Student: The target is a putative response regulator receiver domain protein from Actinoplanes missouriensis: MLVVEDDVTMAETIRDGLALQCFTVDLRHDGAAGLSAASGDAYDVIVLDIMLPRIDGREVCRQLRERNVRTPILMLSATSPEDVTGDVLALGADDFLGKPFSFPVLVARLRALSQE

The starting nanobody, numbered sequentially, is: QVQLQESGGGLVQAGGSLRLSCAASGTTVSESATGWYRQAPGKEREFVATITSEGTIKYADSVKGRFTISRDNAKNTVYLQMNSLKPEDTAVYYCAVLELSEPLLLYWGQGTQVTVSS

Predicted structure:
């Protein structure tokens, strides 16, 4: 899976926590790097933070769907889910999770997306 | 308060074996995902092995067939049996626990040194 998160400490915590749950995780730390990696279609699911430098996560999601990349996308945001959920799902994201989140919830969401 | 104490590190010749232990307190390893990471000087910490609360086990490709992770629930301890050790396995080995309650809780031990001489 790919995790796109600009906070390196949080990204490494997500990667390390998910590795303990048997995921293999690649990291990217900005929207441009994330868009490039995700366009290569090597991943079964993408975790994508909305708040990214240069190209934010909503724009990354929009461009991936515009390019017909169908990889499931879980969006992360510190913003209230009620305020942004409709917008990100309309852009083609498959799910949304607010920060702070629990690892059990994150893992359950990712397993569901990987299975279809 | 979660605390992790690694033990069992040391100096060993290539081809030798070591068994690392991670004794946990403040959490229950049978209800957590527990694993091992290692960090060689000047390198990023890398994943070695995990055992989940459900008992699912995964290894890094570099250690498959040589390392075995196990869990003793009565002792609240996770083990890493390291066989056929290579100089490339030289690192500080860390135990990590993913506590499955809220919020995000990933805990680390202080590490134990493993040195494999050629």
């Amino acid at each position: 899976m790919l995790v796109v998160e600009d906070d390196v400490t949080m990204a490494e915590t997500i990667r390390d926590g998910l590795a303990l749950q048997c995921f293999t995780v690649d990291l990217r730390h900005d929207g441009a790097a994330g868009l490039s990696a995700a366009s290569g279609d090597a991943y079964d699911v993408i975790v994508l933070d909305i708040m990214l430098p240069r190209i934010d996560g909503r724009e990354v999601c929009r461009q991936l769907r515009e390019r017909n990349v169908r990889t499931p996308i879980l969006m992360l945001s510190a913003t209230s889910p009620e305020d942004v959920t409709g917008d990100v799902l309309a852009l083609g994201a498959d799910d949304f999770l607010g920060k702070p989140f629990s690892f059990p919830v994150l893992v359950a969401r990712l397993r569901a997306l990987s299975q279809e | 308060q979660v605390q992790l104490q690694e033990s069992g590190g040391g100096l060993v010749q290539a081809g030798g074996s070591l068994r690392l232990s991670c004794a946990a307190s403040g959490t229950t390893v049978s209800e957590s995902a527990t694993g091992w990471y290692r960090q060689a000087p000047g390198k990023e910490r890398e994943f070695v092995a995990t055992i989940t609360s459900e008992g699912t086990i995964k290894y890094a490709d570099s250690v498959k067939g040589r390392f075995t992770i196990s869990r003793d629930n009565a002792k609240n301890t996770v083990y890493l049996q390291m066989n056929s050790l290579k100089p490339e396995d030289t690192a500080v080995y860390y135990c990590a626990v993913l506590e499955l309650s809220e919020p995000l809780l990933l805990y680390w031990g202080q590490g134990t040194q493993v040195t494999v001489s050629s």

Tutor: Every structure and binding outcome here is a computational prediction, not a measurement.

Student: Does A33W+K58L+L100F make the binder stick better? Its Ala33 rests on target Leu20, Lys58 hydrogen-bonds to target Cys22 and Thr24, and Leu100 grazes target Gln21 and Pro104.

Tutor: No, predicted binding is far worse, with no reliable placement on the target. Tryptophan may overcrowd the space beside Leu20, but the swaps can't be judged separately.

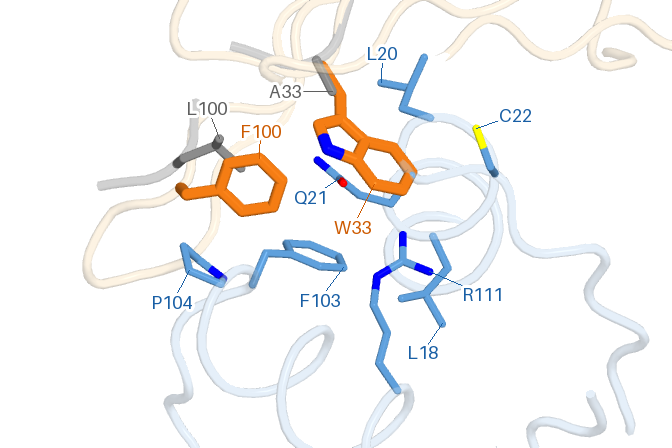
A33W and L100F near target Leu20, Gln21 and Pro104, with old side chains gray, new ones orange and target residues blue. Only one of the repeated predictions is pictured each time, with dashes for its possible hydrogen bonds; the text counts only contacts that most of the models share.

Student: How does binding shift with L104V? The binder's Leu104, in CDR3, lies against target Phe103.

Tutor: It shifts downward in the prediction, and the pose becomes uncertain. Valine is probably too short to cover that aromatic patch.

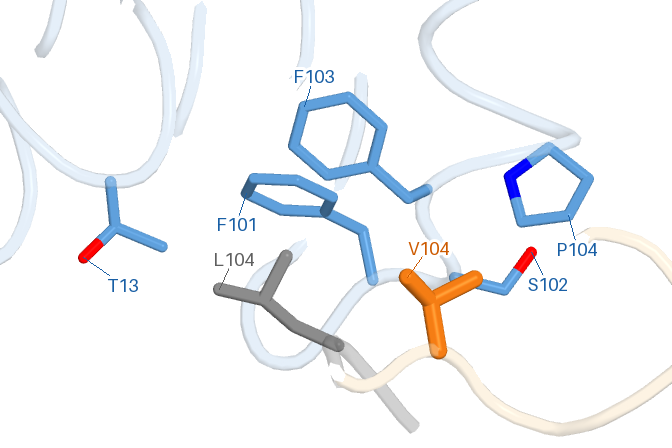
L104V near target Phe101 and Phe103.

Student: True or false: G35W+T50I+L98A would outperform the working design. Binder Gly35 skims target Leu20, Thr50 hydrogen-bonds to that leucine's backbone, and Leu98 contacts target Gly17, Leu20, Gln21 and Phe103.

Tutor: False, it is expected to underperform badly, with no dependable pose. Added bulk, a lost hydroxyl and a shortened hydrophobic side chain could each disturb the fit around Leu20.

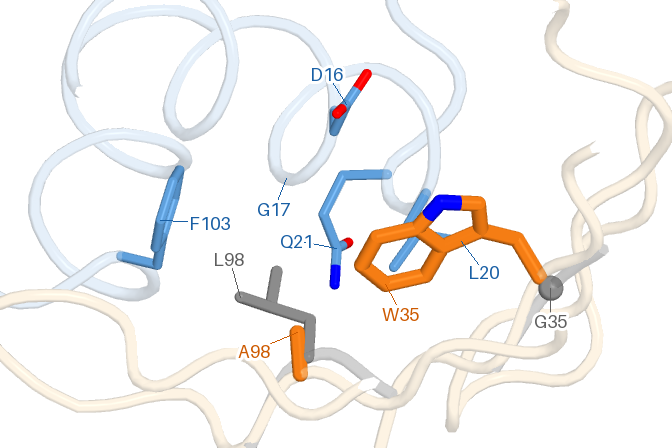
L98A and G35W near target Gly17, Leu20 and Phe103.

Student: Does K58Y improve binding? It replaces the CDR2 lysine that hydrogen-bonds to the target's Cys22 backbone and Thr24.

Tutor: No, modelled binding is worse, and no convincing arrangement emerges. A rigid ring may fit poorly where a flexible chain lay.

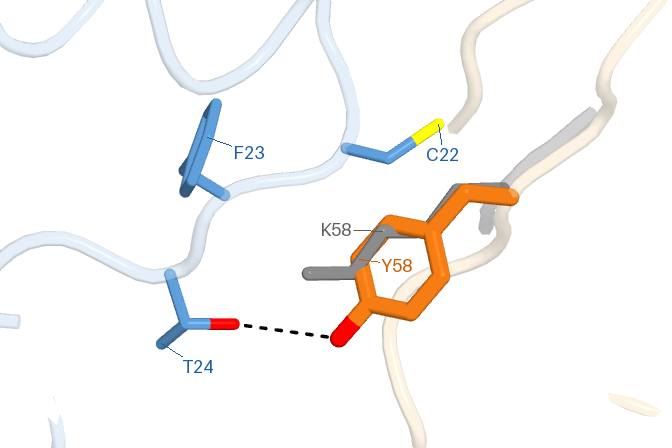
K58Y near target Cys22, Phe23 and Thr24.

Student: What shift comes with T56A? Binder Thr56 sits against target Cys22.

Tutor: Essentially none is predicted. Alanine only brushes Cys22, so the threonine's contact seems to contribute little. We keep the starting design.

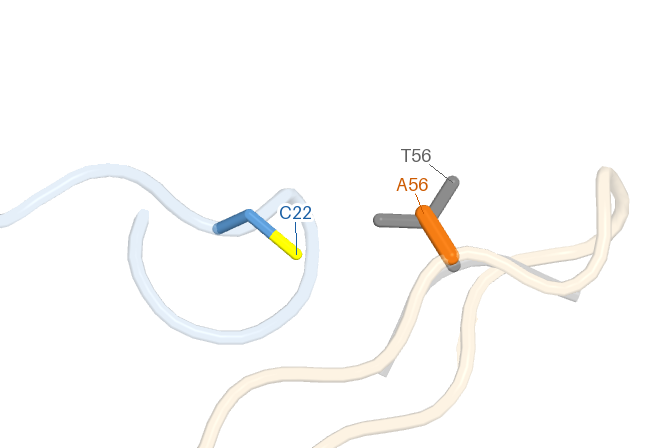
T56A beside target Cys22.

Student: True or false: L100I would beat the working design. Binder Leu100 has only glancing contact with target Gln21 and Pro104.

Tutor: False, the two are predicted to roughly tie. Isoleucine settles against Pro104, but that contact may be too peripheral to matter. Leucine stays.

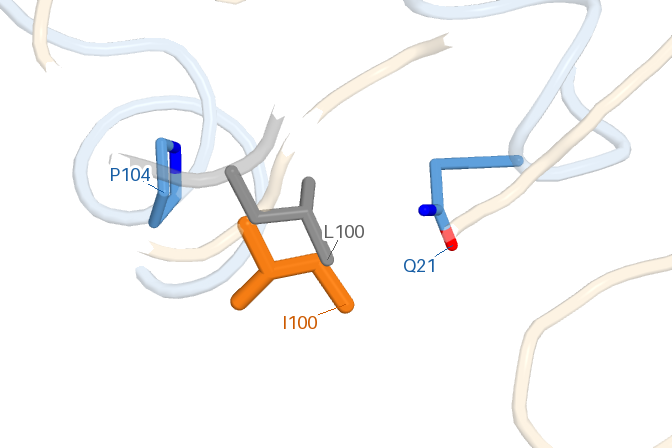
L100I near target Gln21 and Pro104.

Student: Does L106I make the binder stick better? Its Leu106 lies over Asp16 and Gly17 in a target helix.

Tutor: Yes, it improves predicted binding and becomes the working design. Isoleucine keeps the Asp16 contact, while binder Leu104 gains target Ile14 and binder Lys58 loses its hydrogen bond to Cys22. Branching nearer the backbone may seat CDR3 better on the helix.

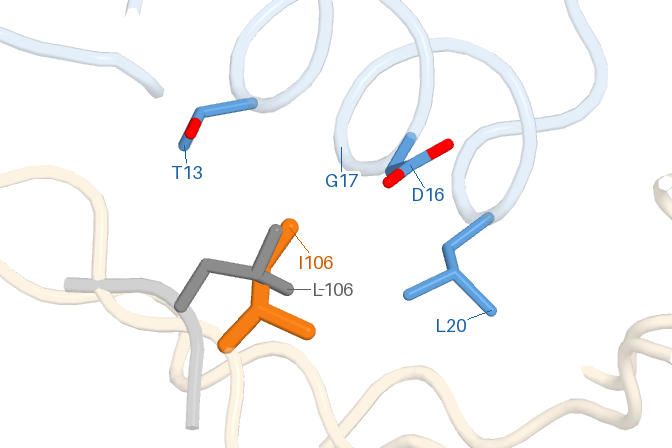
L106I near target Asp16 and Gly17.

Student: How does binding shift with L98D+S101R+I106N? Binder Leu98 nestles among target Gly17, Leu20, Gln21 and Phe103, Ser101 grazes target Pro104, and Ile106 touches target Asp16.

Tutor: Downward, by the prediction. Asp98 hydrogen-bonds to Gln21, Arg101 finds no lasting partner, and Asn106 only skims the helix. Binder Leu100 and Leu104 gain contacts, but putting polar groups on a largely nonpolar surface probably costs more.

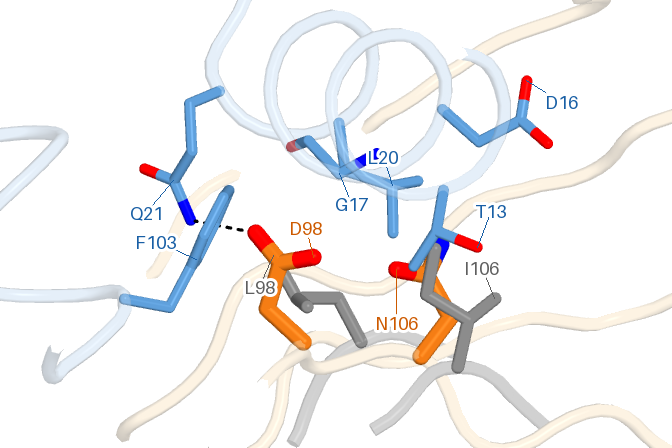
L98D and I106N near target Asp16, Leu20, Gln21 and Phe103.

Student: True or false: I106T would outperform the working design, whose Ile106 rests on target Asp16.

Tutor: False, it is predicted to fall far behind, without a trustworthy pose. Threonine branches like isoleucine but is smaller and polar, so this position apparently needs hydrophobic bulk as well as shape.

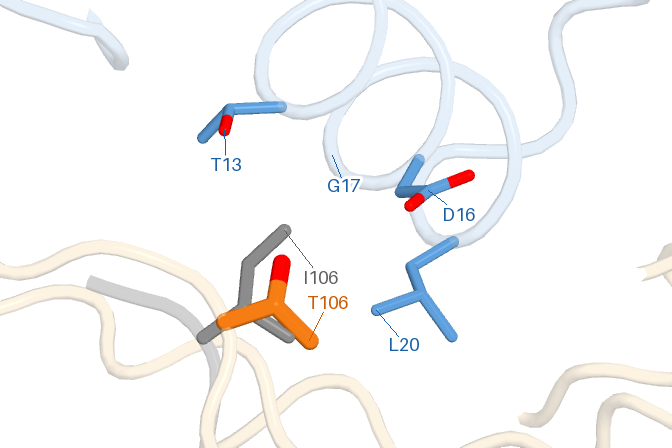
I106T near target Asp16 and Leu20.

Student: Does L104F strengthen binding? Binder Leu104 now touches target Thr13, Ile14 and Phe103.

Tutor: No, computed binding weakens. The ring reaches target Phe101 but gives up Ile14, and binder Glu44 loses a salt bridge with target Arg15. Taken with the valine result, this suggests a site for a medium-sized side chain.

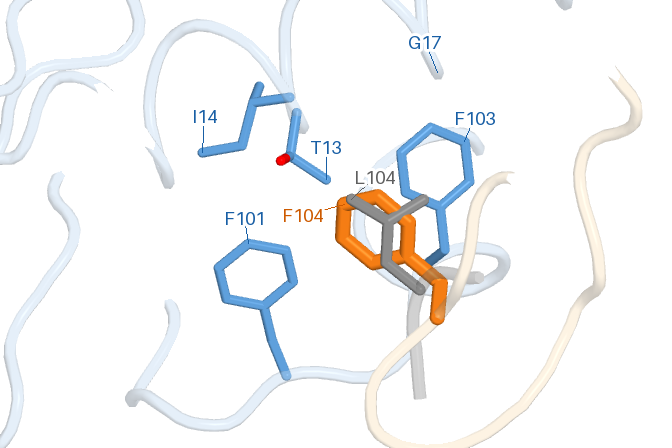
L104F among target Thr13, Ile14, Phe101 and Phe103.

Student: How does binding shift, if at all, with P103D? The binder's Pro103 makes no consistent contact with the target.

Tutor: It shifts upward in the prediction, so we carry it forward. Asp103 hardly meets the target, but binder Glu102 gains a backbone-to-backbone hydrogen bond with target Phe103, and binder Ala96 reaches target Leu20. Removing proline's constraint may let the loop settle more closely.

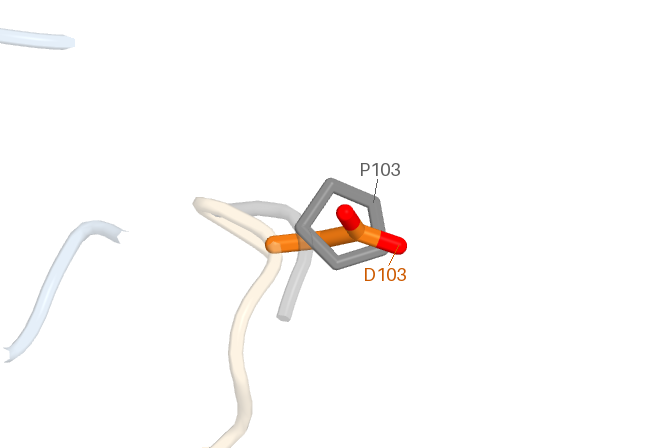
P103D, with no target residue close enough to be drawn.

Student: True or false: G35F+A96L+E102T would outdo the working design. Binder Gly35 grazes target Leu20, Ala96 contacts it, and Glu102 hydrogen-bonds to target Ser102 and Phe103.

Tutor: False, predicted binding is much poorer, and the binder finds no clear position. The larger side chains may leave Leu20 no room, though losing the glutamate could also matter.

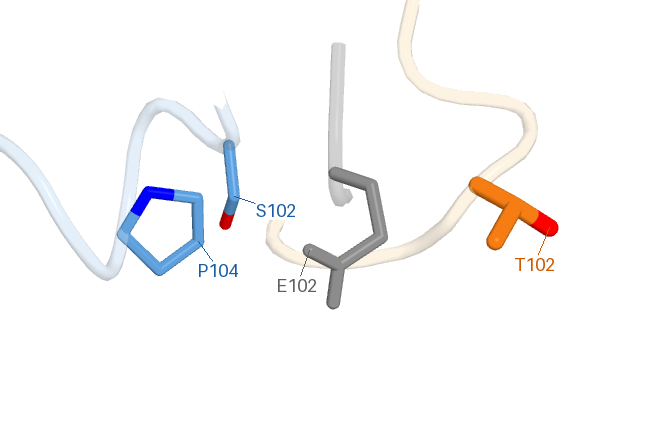
E102T near target Ser102 and Pro104.

Student: Does L98A+E102F+I106L help the binder stick? Its Leu98 spans target Gly17, Leu20, Gln21 and Phe103, Glu102 bonds to target Ser102 and Phe103, and Ile106 meets target Asp16.

Tutor: No, modelled binding gets worse. Ala98 retains only Phe103, Phe102 makes a backbone bond with Ser102 instead of Phe103, and binder Ala96 loses Leu20. Leu106 touches more of the helix, but a hollow at position 98 plausibly outweighs that. The swaps aren't separated here.

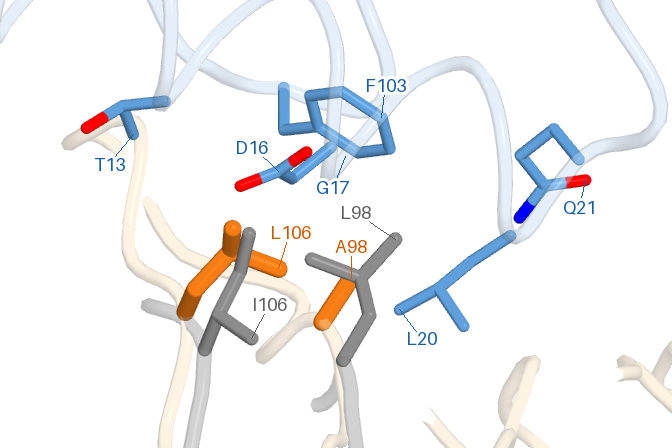
I106L and L98A near target Asp16, Gly17, Leu20 and Phe103.

Student: What shift does T34V bring? Binder Thr34, in CDR1, is only marginally in touch with target Leu20.

Tutor: Predicted binding stays about level. The similarly shaped valine is just as marginal, so the hydroxyl seems unimportant to the interface. Threonine stays.

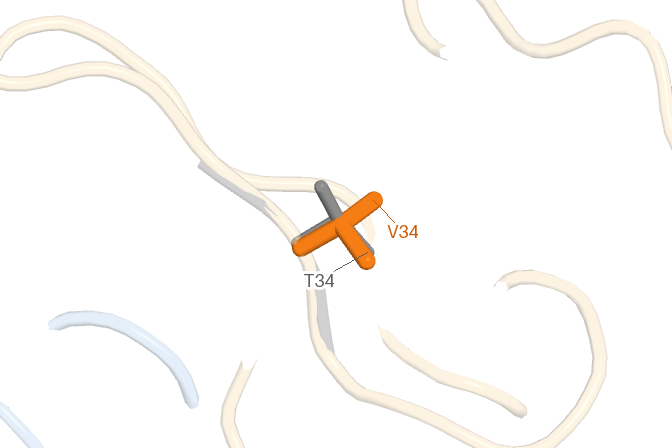
T34V, with no target residue near enough to be shown.

Student: True or false: T52N+K58L+L104I would outperform the working design. Binder Thr52 skims target Leu20, Gln21 and Cys22, Lys58 leans on Cys22, and Leu104 contacts target Thr13, Ile14 and Phe103.

Tutor: True, it is predicted to, and all three swaps are kept. Asn52 sits against Cys22, Leu58 covers Cys22 and target Phe23, and Ile104 keeps leucine's partners. Binder Ile106 gains Leu20, while Trp108 leaves target Asp16. A snugger fit around the Cys22 loop may explain the gain, but no single swap can be credited.

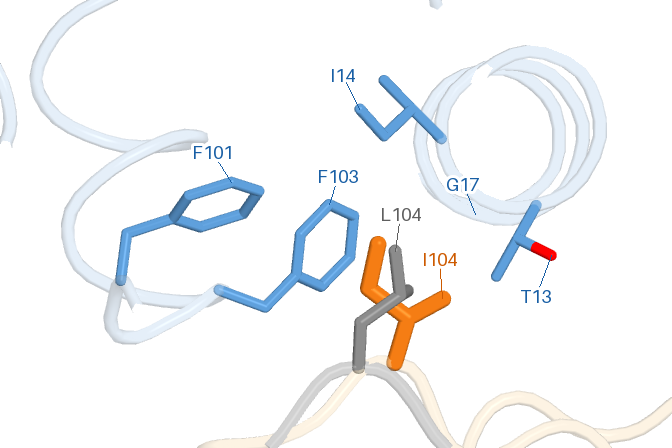
L104I among target Thr13, Ile14 and Phe103.

Student: Does N52Y improve binding? Binder Asn52 lies against target Cys22.

Tutor: No, predicted binding is far worse, with no credible pose. Threonine and asparagine both fit there, so tyrosine is probably too large.

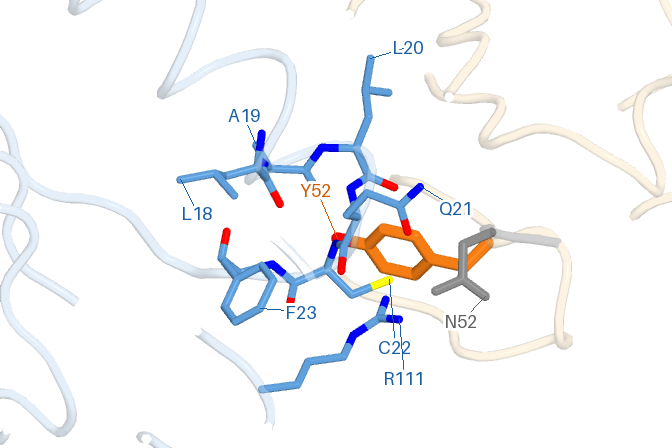
N52Y near target Gln21, Cys22 and Arg111.

Student: Which design is best overall, and what does this target want?

Tutor: The best carries T52N+K58L+P103D+L104I+L106I: QVQLQESGGGLVQAGGSLRLSCAASGTTVSESATGWYRQAPGKEREFVATINSEGTILYADSVKGRFTISRDNAKNTVYLQMNSLKPEDTAVYYCAVLELSEDILIYWGQGTQVTVSS

Its predicted binding is far better than the starting design's, though the modelled interface is only moderately certain.

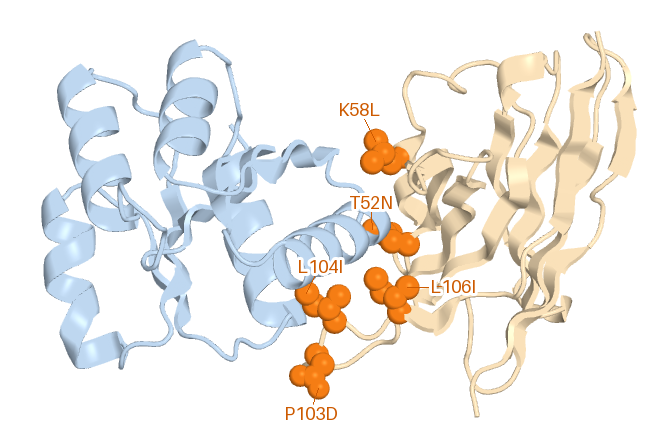
The final complex, with the target pale blue, the binder pale orange and side chains that differ from the start as orange spheres.

Tutor: The predictions favor a close, largely hydrophobic fit around target Leu20, which is surrounded by binder Ala33, Tyr37, Thr50, Ala96, Leu98 and Ile106. They favor keeping binder positions 33, 35 and 96 small and retaining Leu98, although that evidence comes from combined swaps.

Along the target's helix and Phe103, they favor medium-sized aliphatic side chains: leucine or isoleucine at binder position 104, and isoleucine at 106. At the target's Cys22 loop, they favor a compact residue at binder position 52 and accommodate leucine at 58. Aspartate is preferred to proline at binder position 103, apparently for its effect on the loop.

Polar contacts complete the modelled interface. Binder Tyr37 and Thr50 hydrogen-bond to the target backbone, and Glu102 bonds to target Ser102 and Phe103. Binder Arg45 and Glu54 form salt bridges with target Asp16 and Arg111, respectively.

The predictions argue against aromatic rings at binder positions 52, 58 and 104, valine at 104, and small polar residues at 106. The conservative swaps at 34, 56 and 100 make little difference.